# Side-chain swaps in an antibody Fv against a phage tail protein

The target is a phage tail protein, or possibly one domain of it: MLLDSVELGDQLEWVDEFTWDAVAQEQERSLGGQLLVQEGLKIHGRPITLRSGGGEWTPLSVVRQLEVLRDQRLRVMPLVLPDGREFTVIFNRAEGSPLEAEPLFRSVLPQPDDDYLITVRLITVAPPPPTTP

The starting Fv, numbered sequentially along each chain, is: VH: DVQLQESGPSLVKPSQTLSLTCSVTGDSRKNGLWSWIRKFPGNRLEYMGYVTNAGNTLYNPSLKSRISITRDTSKNQYYLDLNSVTTEDTATYYCANYALKYWGQGTLVTVSA VL: DIVLTQSPATLSVTPGNSVSLSCRASQSVDILLHWYQQKSHESPRLLIKAADVRMSGIPSRFSGSGSGTDFTLSINSVETEDFGMYFCQQSFSYPWTFGGGTKLEIK

Computed backbone of the complex, before any changes:
Amino acid sequence: MLLDSVELGDQLEWVDEFTWDAVAQEQERSLGGQLLVQEGLKIHGRPITLRSGGGEWTPLSVVRQLEVLRDQRLRVMPLVLPDGREFTVIFNRAEGSPLEAEPLFRSVLPQPDDDYLITVRLITVAPPPPTTP
Amino acid sequence: DVQLQESGPSLVKPSQTLSLTCSVTGDSRKNGLWSWIRKFPGNRLEYMGYVTNAGNTLYNPSLKSRISITRDTSKNQYYLDLNSVTTEDTATYYCANYALKYWGQGTLVTVSA
Amino acid sequence: DIVLTQSPATLSVTPGNSVSLSCRASQSVDILLHWYQQKSHESPRLLIKAADVRMSGIPSRFSGSGSGTDFTLSINSVETEDFGMYFCQQSFSYPWTFGGGTKLEIK
Repeated sequence: MLLDSVELGDQLEWVDEFTWDAVAQEQERSLGGQLLVQEGLKIHGRPITLRSGGGEWTPLSVVRQLEVLRDQRLRVMPLVLPDGREFTVIFNRAEGSPLEAEPLFRSVLPQPDDDYLITVRLITVAPPPPTTP
Repeated sequence: DVQLQESGPSLVKPSQTLSLTCSVTGDSRKNGLWSWIRKFPGNRLEYMGYVTNAGNTLYNPSLKSRISITRDTSKNQYYLDLNSVTTEDTATYYCANYALKYWGQGTLVTVSA
Repeated sequence: DIVLTQSPATLSVTPGNSVSLSCRASQSVDILLHWYQQKSHESPRLLIKAADVRMSGIPSRFSGSGSGTDFTLSINSVETEDFGMYFCQQSFSYPWTFGGGTKLEIK
């Protein structure tokens, strides 16, 4: 799994993959009791929340690279899933911190290869336009 | 492991289009983005841009009016076209993955009348 | 564009001695600074990723340090196979840019 230039483990779970609804719907009742329905397609803005499963850990050195990407405003990034699906994403800040990391073993002096459990919150955006011609 | 190889003509005339092919072998699921880089005489390196397997591109603004990077994922081939070349485009051209971990061997392209 | 300035341009060293190569960025690149080696007639080889993460298969005599604008590649006990060009590269801000290189040569 690839997020920008950062190589992530293939076992990160896309925890909200099957909860997305691409259709916005509004329902109303007329004074006569008729159901009035308005619908629209959601253009981009699909959440992609990736979370450590039970079998794969993230080194601190990778967490630190993710922190740099997180701290850039509106950094548009490619995301490539292990199955080859591609998305254009930014960090999703609407639901709290876009990057969470917990060490497996607490240490006073963390080392770059120490293992962490992570949550990465992303949201899909339009790909950047090609620069020509 | 991923292996890359550049191919194309070694001599191009000014005002013509420089066209190169990058052939990729190995596991491409982890390397879905492919870059072109060039090295000028005097050891100056320039990142030219990338293409994804989906066909999305991003080009160095210094080249944006002249560059096109395309792909044929059924062949695992990625193509560089650089239009309206001058002698200043003489360089060794490399393809690489997006993280610049895997590089091809490079191909020297000379632009000369 | 972020300019990466490498110094010295050429570094002459006797094998067995230790050296340090400098890369300075025109603005902060945080830790997203990478080091490459290029020997004659070869393509670039990624040595160090993200300032200090040594790539698999790279000898332990290579190490990287720094953050922000000032970065160092250190080679302990230089070996004859280490001679060649060394480049830094940033991935903090598009377009990616490279330093002008340091040539490591035998004294």

All structures here are models, and computation rather than experiment decides whether a swap strengthens, weakens or maintains binding.

## VH N56M and VL K49T/A50N/F92Q

The first trial combines VH N56M with VL K49T/A50N/F92Q and scores far below the starting design, which remains the incumbent. No reliable model of the complex emerges, so only the original contacts can be described.

VH N56, in CDR-H2, rests against target P127. In VL, framework K49 hydrogen-bonds to the backbone of target S5, and A50 in CDR-L2 lies against target Q65. VL F92, in CDR-L3, packs against target V68 and Q72 while its backbone hydrogen-bonds to Q72 and R75. Threonine may lack the lysine's reach, and glutamine offers less nonpolar surface than phenylalanine, but no single swap can be blamed.

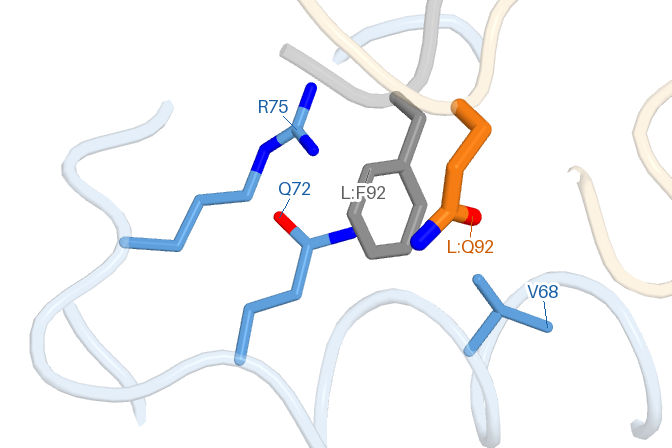
VL F92Q is shown with the old side chain in gray, the new one in orange, and target V68, Q72 and R75 in blue. Here and below, any dashes link polar atoms that lie close in one sampled model; the text follows the consensus of the predictions, so the two can differ.

## VL L32S

VL L32S, in CDR-L1, is predicted to diminish binding. The leucine sits against Q65 and V68 on a target helix, whereas serine only grazes V68. The hydrogen bond from VL K49 to the backbone of target S5 also disappears. A small polar side chain probably cannot cover the valine as leucine does, and the incumbent stands.

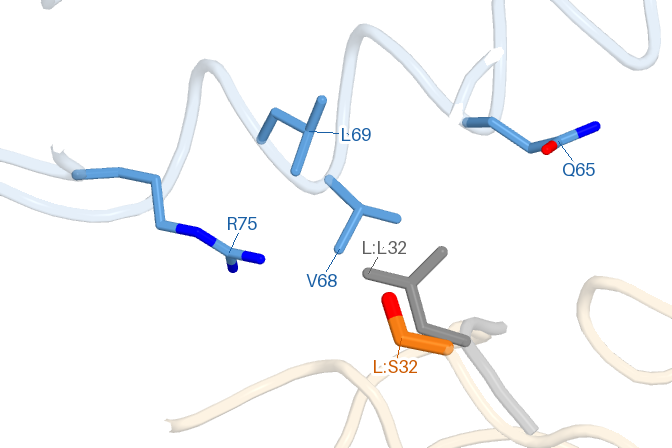
VL L32S appears beside target Q65, V68, L69 and R75.

## VH A54V

With VH A54V, in CDR-H2, predicted binding is essentially unchanged. The alanine hydrogen-bonds through its backbone to E86, on a target strand. Valine loses that bond and makes only glancing contact with E86, which suggests that the interface depends little on this particular bond. The incumbent keeps its alanine.

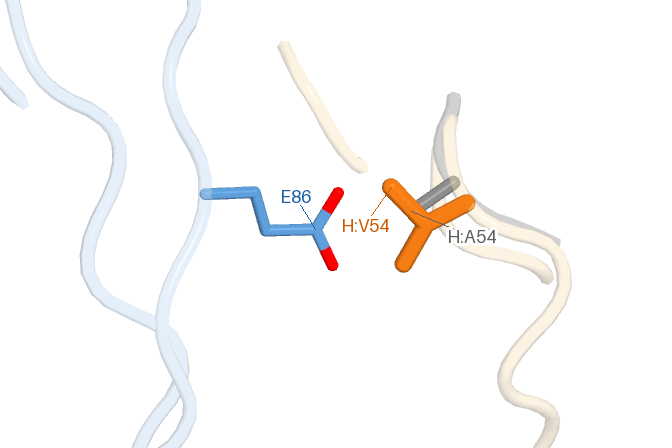
VH A54V is drawn with target E86.

## VL A50Y

VL A50Y comes out far behind in the prediction and is discarded. The alanine fits against target Q65, but the tyrosine variant cannot be placed on the target with confidence. A plausible reading is that a site filled by a methyl group has no room for an aromatic ring.

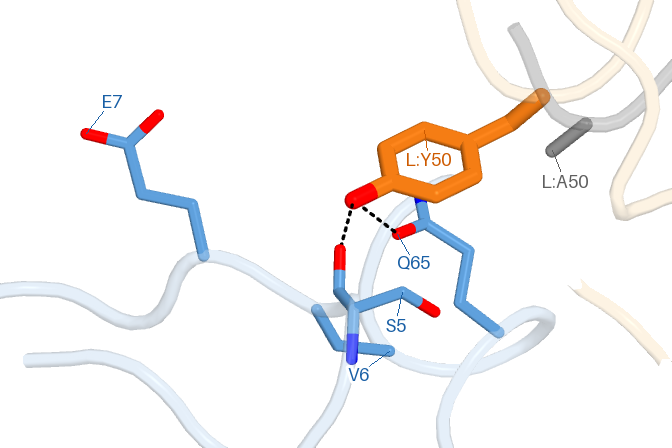
VL A50Y is shown among target S5, V6, E7 and Q65.

## VL I31A

The CDR-L1 swap VL I31A scores far below the incumbent. Isoleucine spans target R64, Q65 and V68, where its branched hydrocarbon can meet both the valine and the aliphatic stems of the polar residues. Alanine yields no dependable complex, probably because it leaves this stretch of helix uncovered. Together with VL L32S, the result suggests that CDR-L1 needs nonpolar bulk here.

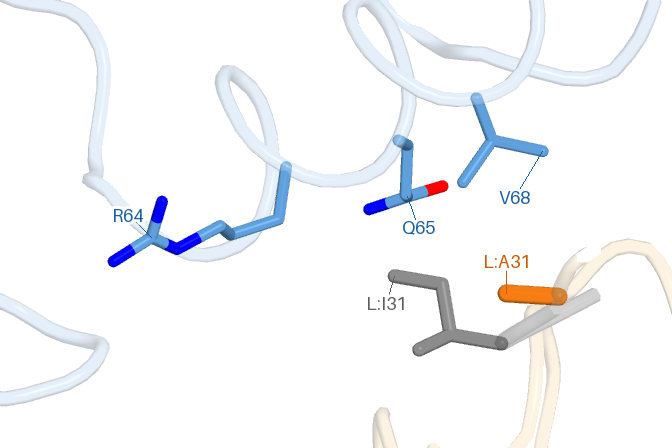
VL I31A is seen against target R64, Q65 and V68.

## VL D30Y

Predicted binding is sharply reduced by VL D30Y, also in CDR-L1. The aspartate touches target V68, and an aromatic ring might seem a better partner for a valine, yet the variant's binding mode is left unresolved. The contacts do not explain this, although crowding or a change in loop shape is conceivable. Aspartate is retained.

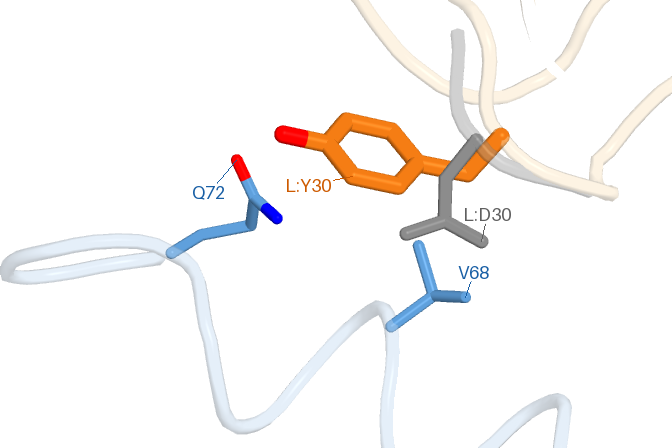
VL D30Y is drawn near target V68 and Q72.

## VH Y98R and VL D30V/K49S/F92T

Pairing VH Y98R with VL D30V/K49S/F92T leaves the design far behind the incumbent in the prediction, without a trustworthy structure. VH Y98, in CDR-H3, hydrogen-bonds to target D4 and lies against D4, S5 and P78. Arginine could in principle pair with the aspartate, but it would give up the ring that meets the proline. The VL swaps simultaneously alter residues that contact target V68, Q72 and the S5 backbone, so the loss cannot be apportioned.

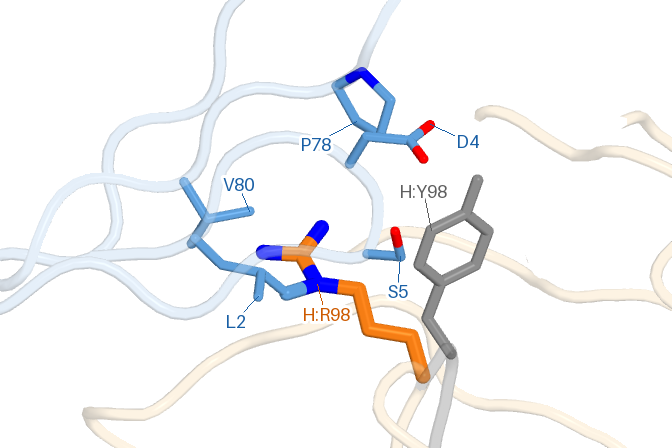
VH Y98R is shown with target L2, D4, S5, P78 and V80.

## VH T57A

VH T57A, in CDR-H2, is predicted to boost binding and becomes the incumbent. Threonine only brushes P128 and P130 in the target's proline-rich tail, and alanine is similarly peripheral, adding a light touch on P129. Elsewhere, VH A99 in CDR-H3 now meets target S5. The smaller residue may let the Fv settle a little differently, since its own contacts hardly account for the gain.

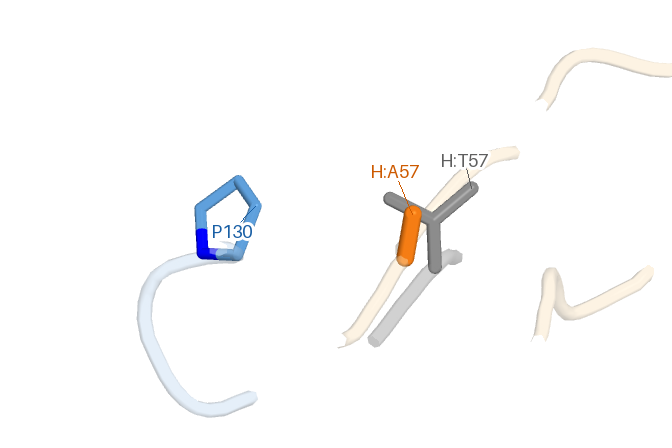
VH T57A appears next to target P130.

## VH N31W

VH N31W, in CDR-H1, scores below the new incumbent and is not kept. Asparagine makes marginal contact with target E86, and tryptophan makes equally marginal contact with V80.

The larger changes occur elsewhere. VH A54 gains packing with target E86, VL L32 gains it with Q65, and VL S91 forms a hydrogen bond to S5. However, VH Y98 loses its hydrogen bond to target D4 and its packing against D4 and S5. In this background, the bulky ring seems to shift the interface without finding a surface of its own.

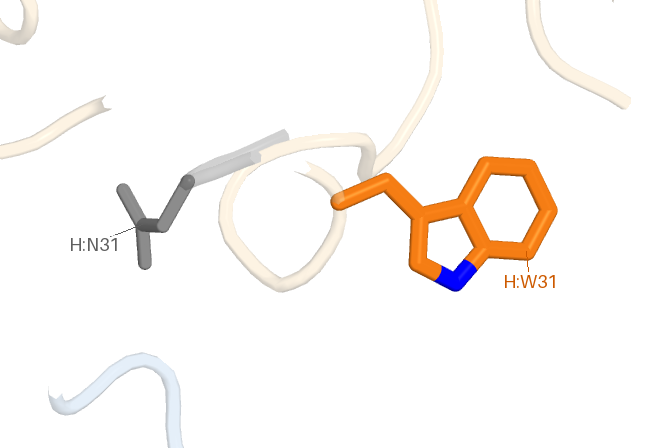
VH N31W is shown with the old binder superposed on the new pose, and no target residue is near enough to be drawn.

## VL F92P

VL F92P is predicted to diminish binding severely, so the incumbent is unchanged. Phenylalanine engages target V68 and Q72 with its side chain, and Q72 and R75 with its backbone. The proline variant produces no credible complex. Proline removes the ring, lacks an amide hydrogen and restricts the main chain, so it may disturb both kinds of contact.

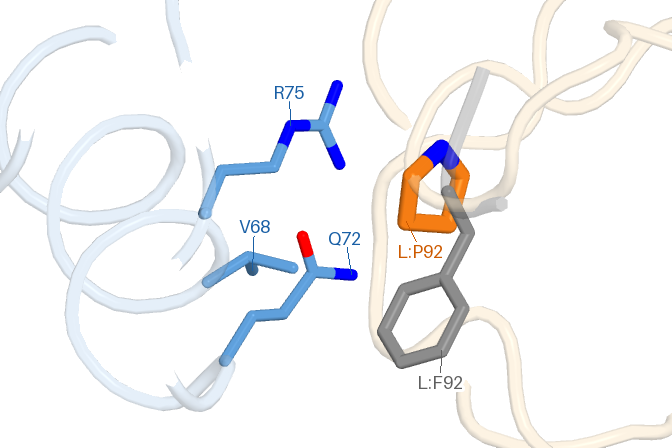
VL F92P is drawn with target V68, Q72 and R75.

## VH T52S

Predicted binding is improved by VH T52S, in CDR-H2, which joins VH T57A in the incumbent. Serine keeps the hydrogen bond that threonine makes to target E86. Shedding a methyl group may give the hydroxyl more freedom to meet the glutamate, though the contacts show no clear cause. VH Y98 loses its hydrogen bond to target D4 despite the improvement, so that bond appears dispensable.

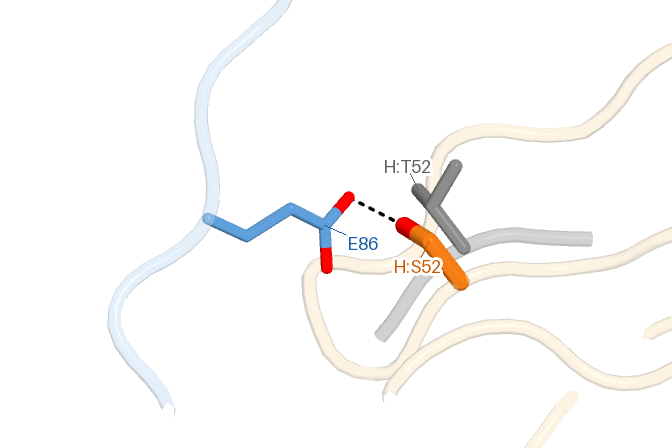
VH T52S is seen beside target E86.

## VH K30R/S52L/L58Y and VL L32I

The combination of VH K30R/S52L/L58Y and VL L32I scores far below the incumbent, and none of it is carried forward. The conservative swaps preserve their contacts. VH R30, in CDR-H1, keeps the lysine's salt bridge to target D10 and adds packing on P82, while VL I32 keeps target V68 and adds Q65.

In CDR-H2, however, VH L52 has no hydroxyl to offer target E86 and lies against P78 instead, a contact that VH Y98 loses. VH Y58 gives up the leucine's packing on target P128 and P130 and merely skims P130 and T132. These losses are the likeliest causes, although neither swap is tested alone.

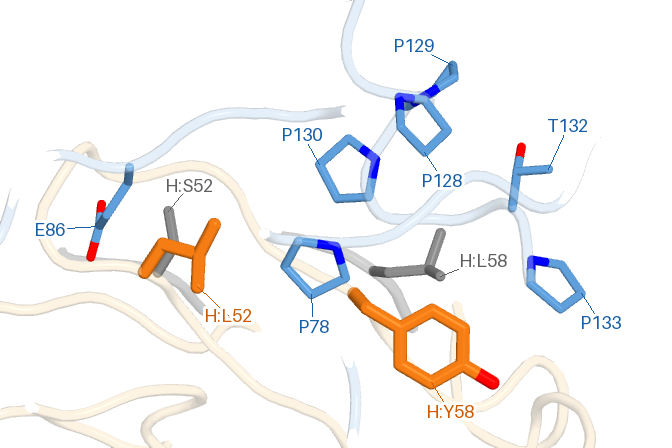
VH L58Y and VH S52L are shown with target P78, E86, P128, P129, P130, T132 and P133.

## VH A54Y

VH A54Y scores about level with the incumbent and is not adopted. Tyrosine preserves the alanine's backbone hydrogen bond to target E86, bonds to that residue's own backbone, and packs against R85 and E86. The added contacts bring no predicted benefit. As with valine, the position appears tolerant, perhaps because it lies at the edge of the interface.

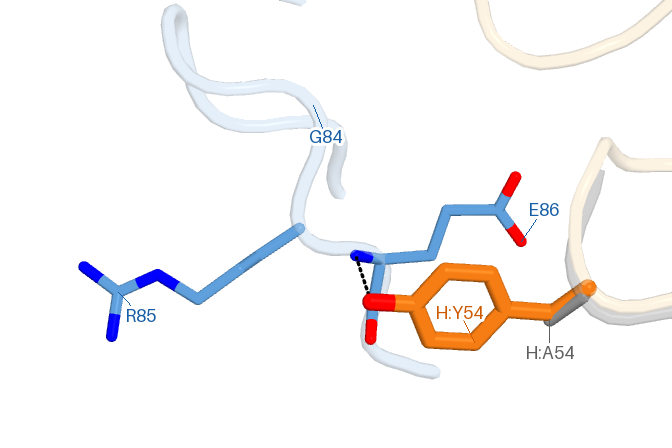
VH A54Y is drawn alongside target G84, R85 and E86.

## VH N31W/A54E/A99I and VL W96Y

VH N31W/A54E/A99I with VL W96Y comes out ahead in the prediction, and all four swaps enter the incumbent. VH I99 keeps the alanine's contact with target S5 and extends to L2, a natural partner for an aliphatic side chain. VH Y98 trades target S5 for L2, and VL L32 regains Q65.

VH W31 now rests on target E7, whereas the asparagine only grazes L2 and V80. Since the same swap alone scores lower in an earlier background, it may depend on its neighbours or simply be outweighed by them. VH E54 keeps the backbone bond to target E86 and adds packing and a bond to its backbone, but brings like charges together. In CDR-L3, VL Y96 touches target S5 as faintly as tryptophan does. Better coverage of target L2 is an attractive explanation, but no swap can be credited individually.

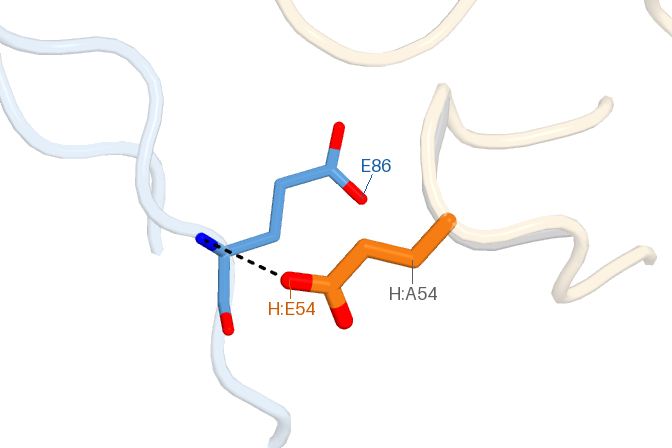
VH A54E is shown facing target E86.

## VL F92L

VL F92L leaves predicted binding roughly unchanged, and the incumbent keeps phenylalanine. Leucine retains the packing on target Q72 and the backbone bond to R75, but loses the V68 contact and the backbone bond to Q72. VH E54 also loses the bond from its backbone to target E86. Aromaticity therefore seems unnecessary at VL 92, and the contrast with proline may reflect backbone geometry.

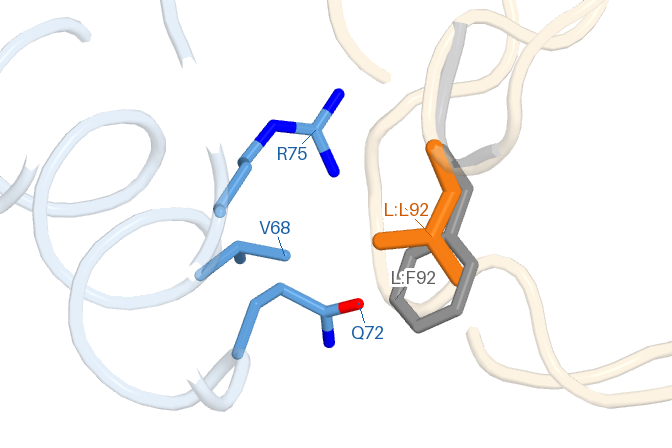
VL F92L appears with target V68, Q72 and R75.

## What the target asks of a binder

The best design carries VH N31W/T52S/A54E/T57A/A99I and VL W96Y, and it scores far above the start with a confidently modelled interface. Its sequence is: VH: DVQLQESGPSLVKPSQTLSLTCSVTGDSRKWGLWSWIRKFPGNRLEYMGYVSNEGNALYNPSLKSRISITRDTSKNQYYLDLNSVTTEDTATYYCANYILKYWGQGTLVTVSA VL: DIVLTQSPATLSVTPGNSVSLSCRASQSVDILLHWYQQKSHESPRLLIKAADVRMSGIPSRFSGSGSGTDFTLSINSVETEDFGMYFCQQSFSYPYTFGGGTKLEIK

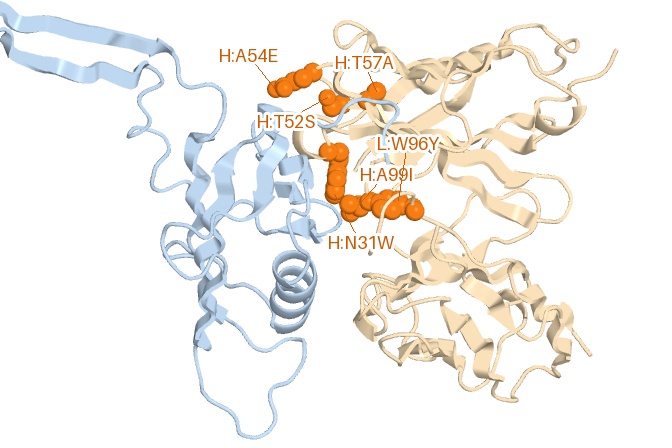
The final complex is shown with the target in pale blue, the binder in pale orange, and the side chains that differ from the start as orange spheres.

At the target helix bearing R64, Q65 and V68, the predictions favor keeping the VL surface intact: sizeable aliphatic residues at 31 and 32, aspartate at 30 and a small residue at 50. Near target Q72 and R75, VL 92 accepts phenylalanine or leucine, with a backbone able to hydrogen-bond.

For VH, they favor a small hydroxyl side chain at 52 for target E86 and alanine over threonine at 57, while 54 is permissive. The best model also places VH L58 and Y59 on the proline-rich tail, VH Y98 and I99 over target L2, and VH K101 in a salt bridge with target E7, although these contributions are not isolated.

The predictions disfavor shrinking VL 31 or 32, tyrosine at VL 30 or 50, and proline at VL 92. Tryptophan at VH 31 is supported only alongside the swaps that accompany it.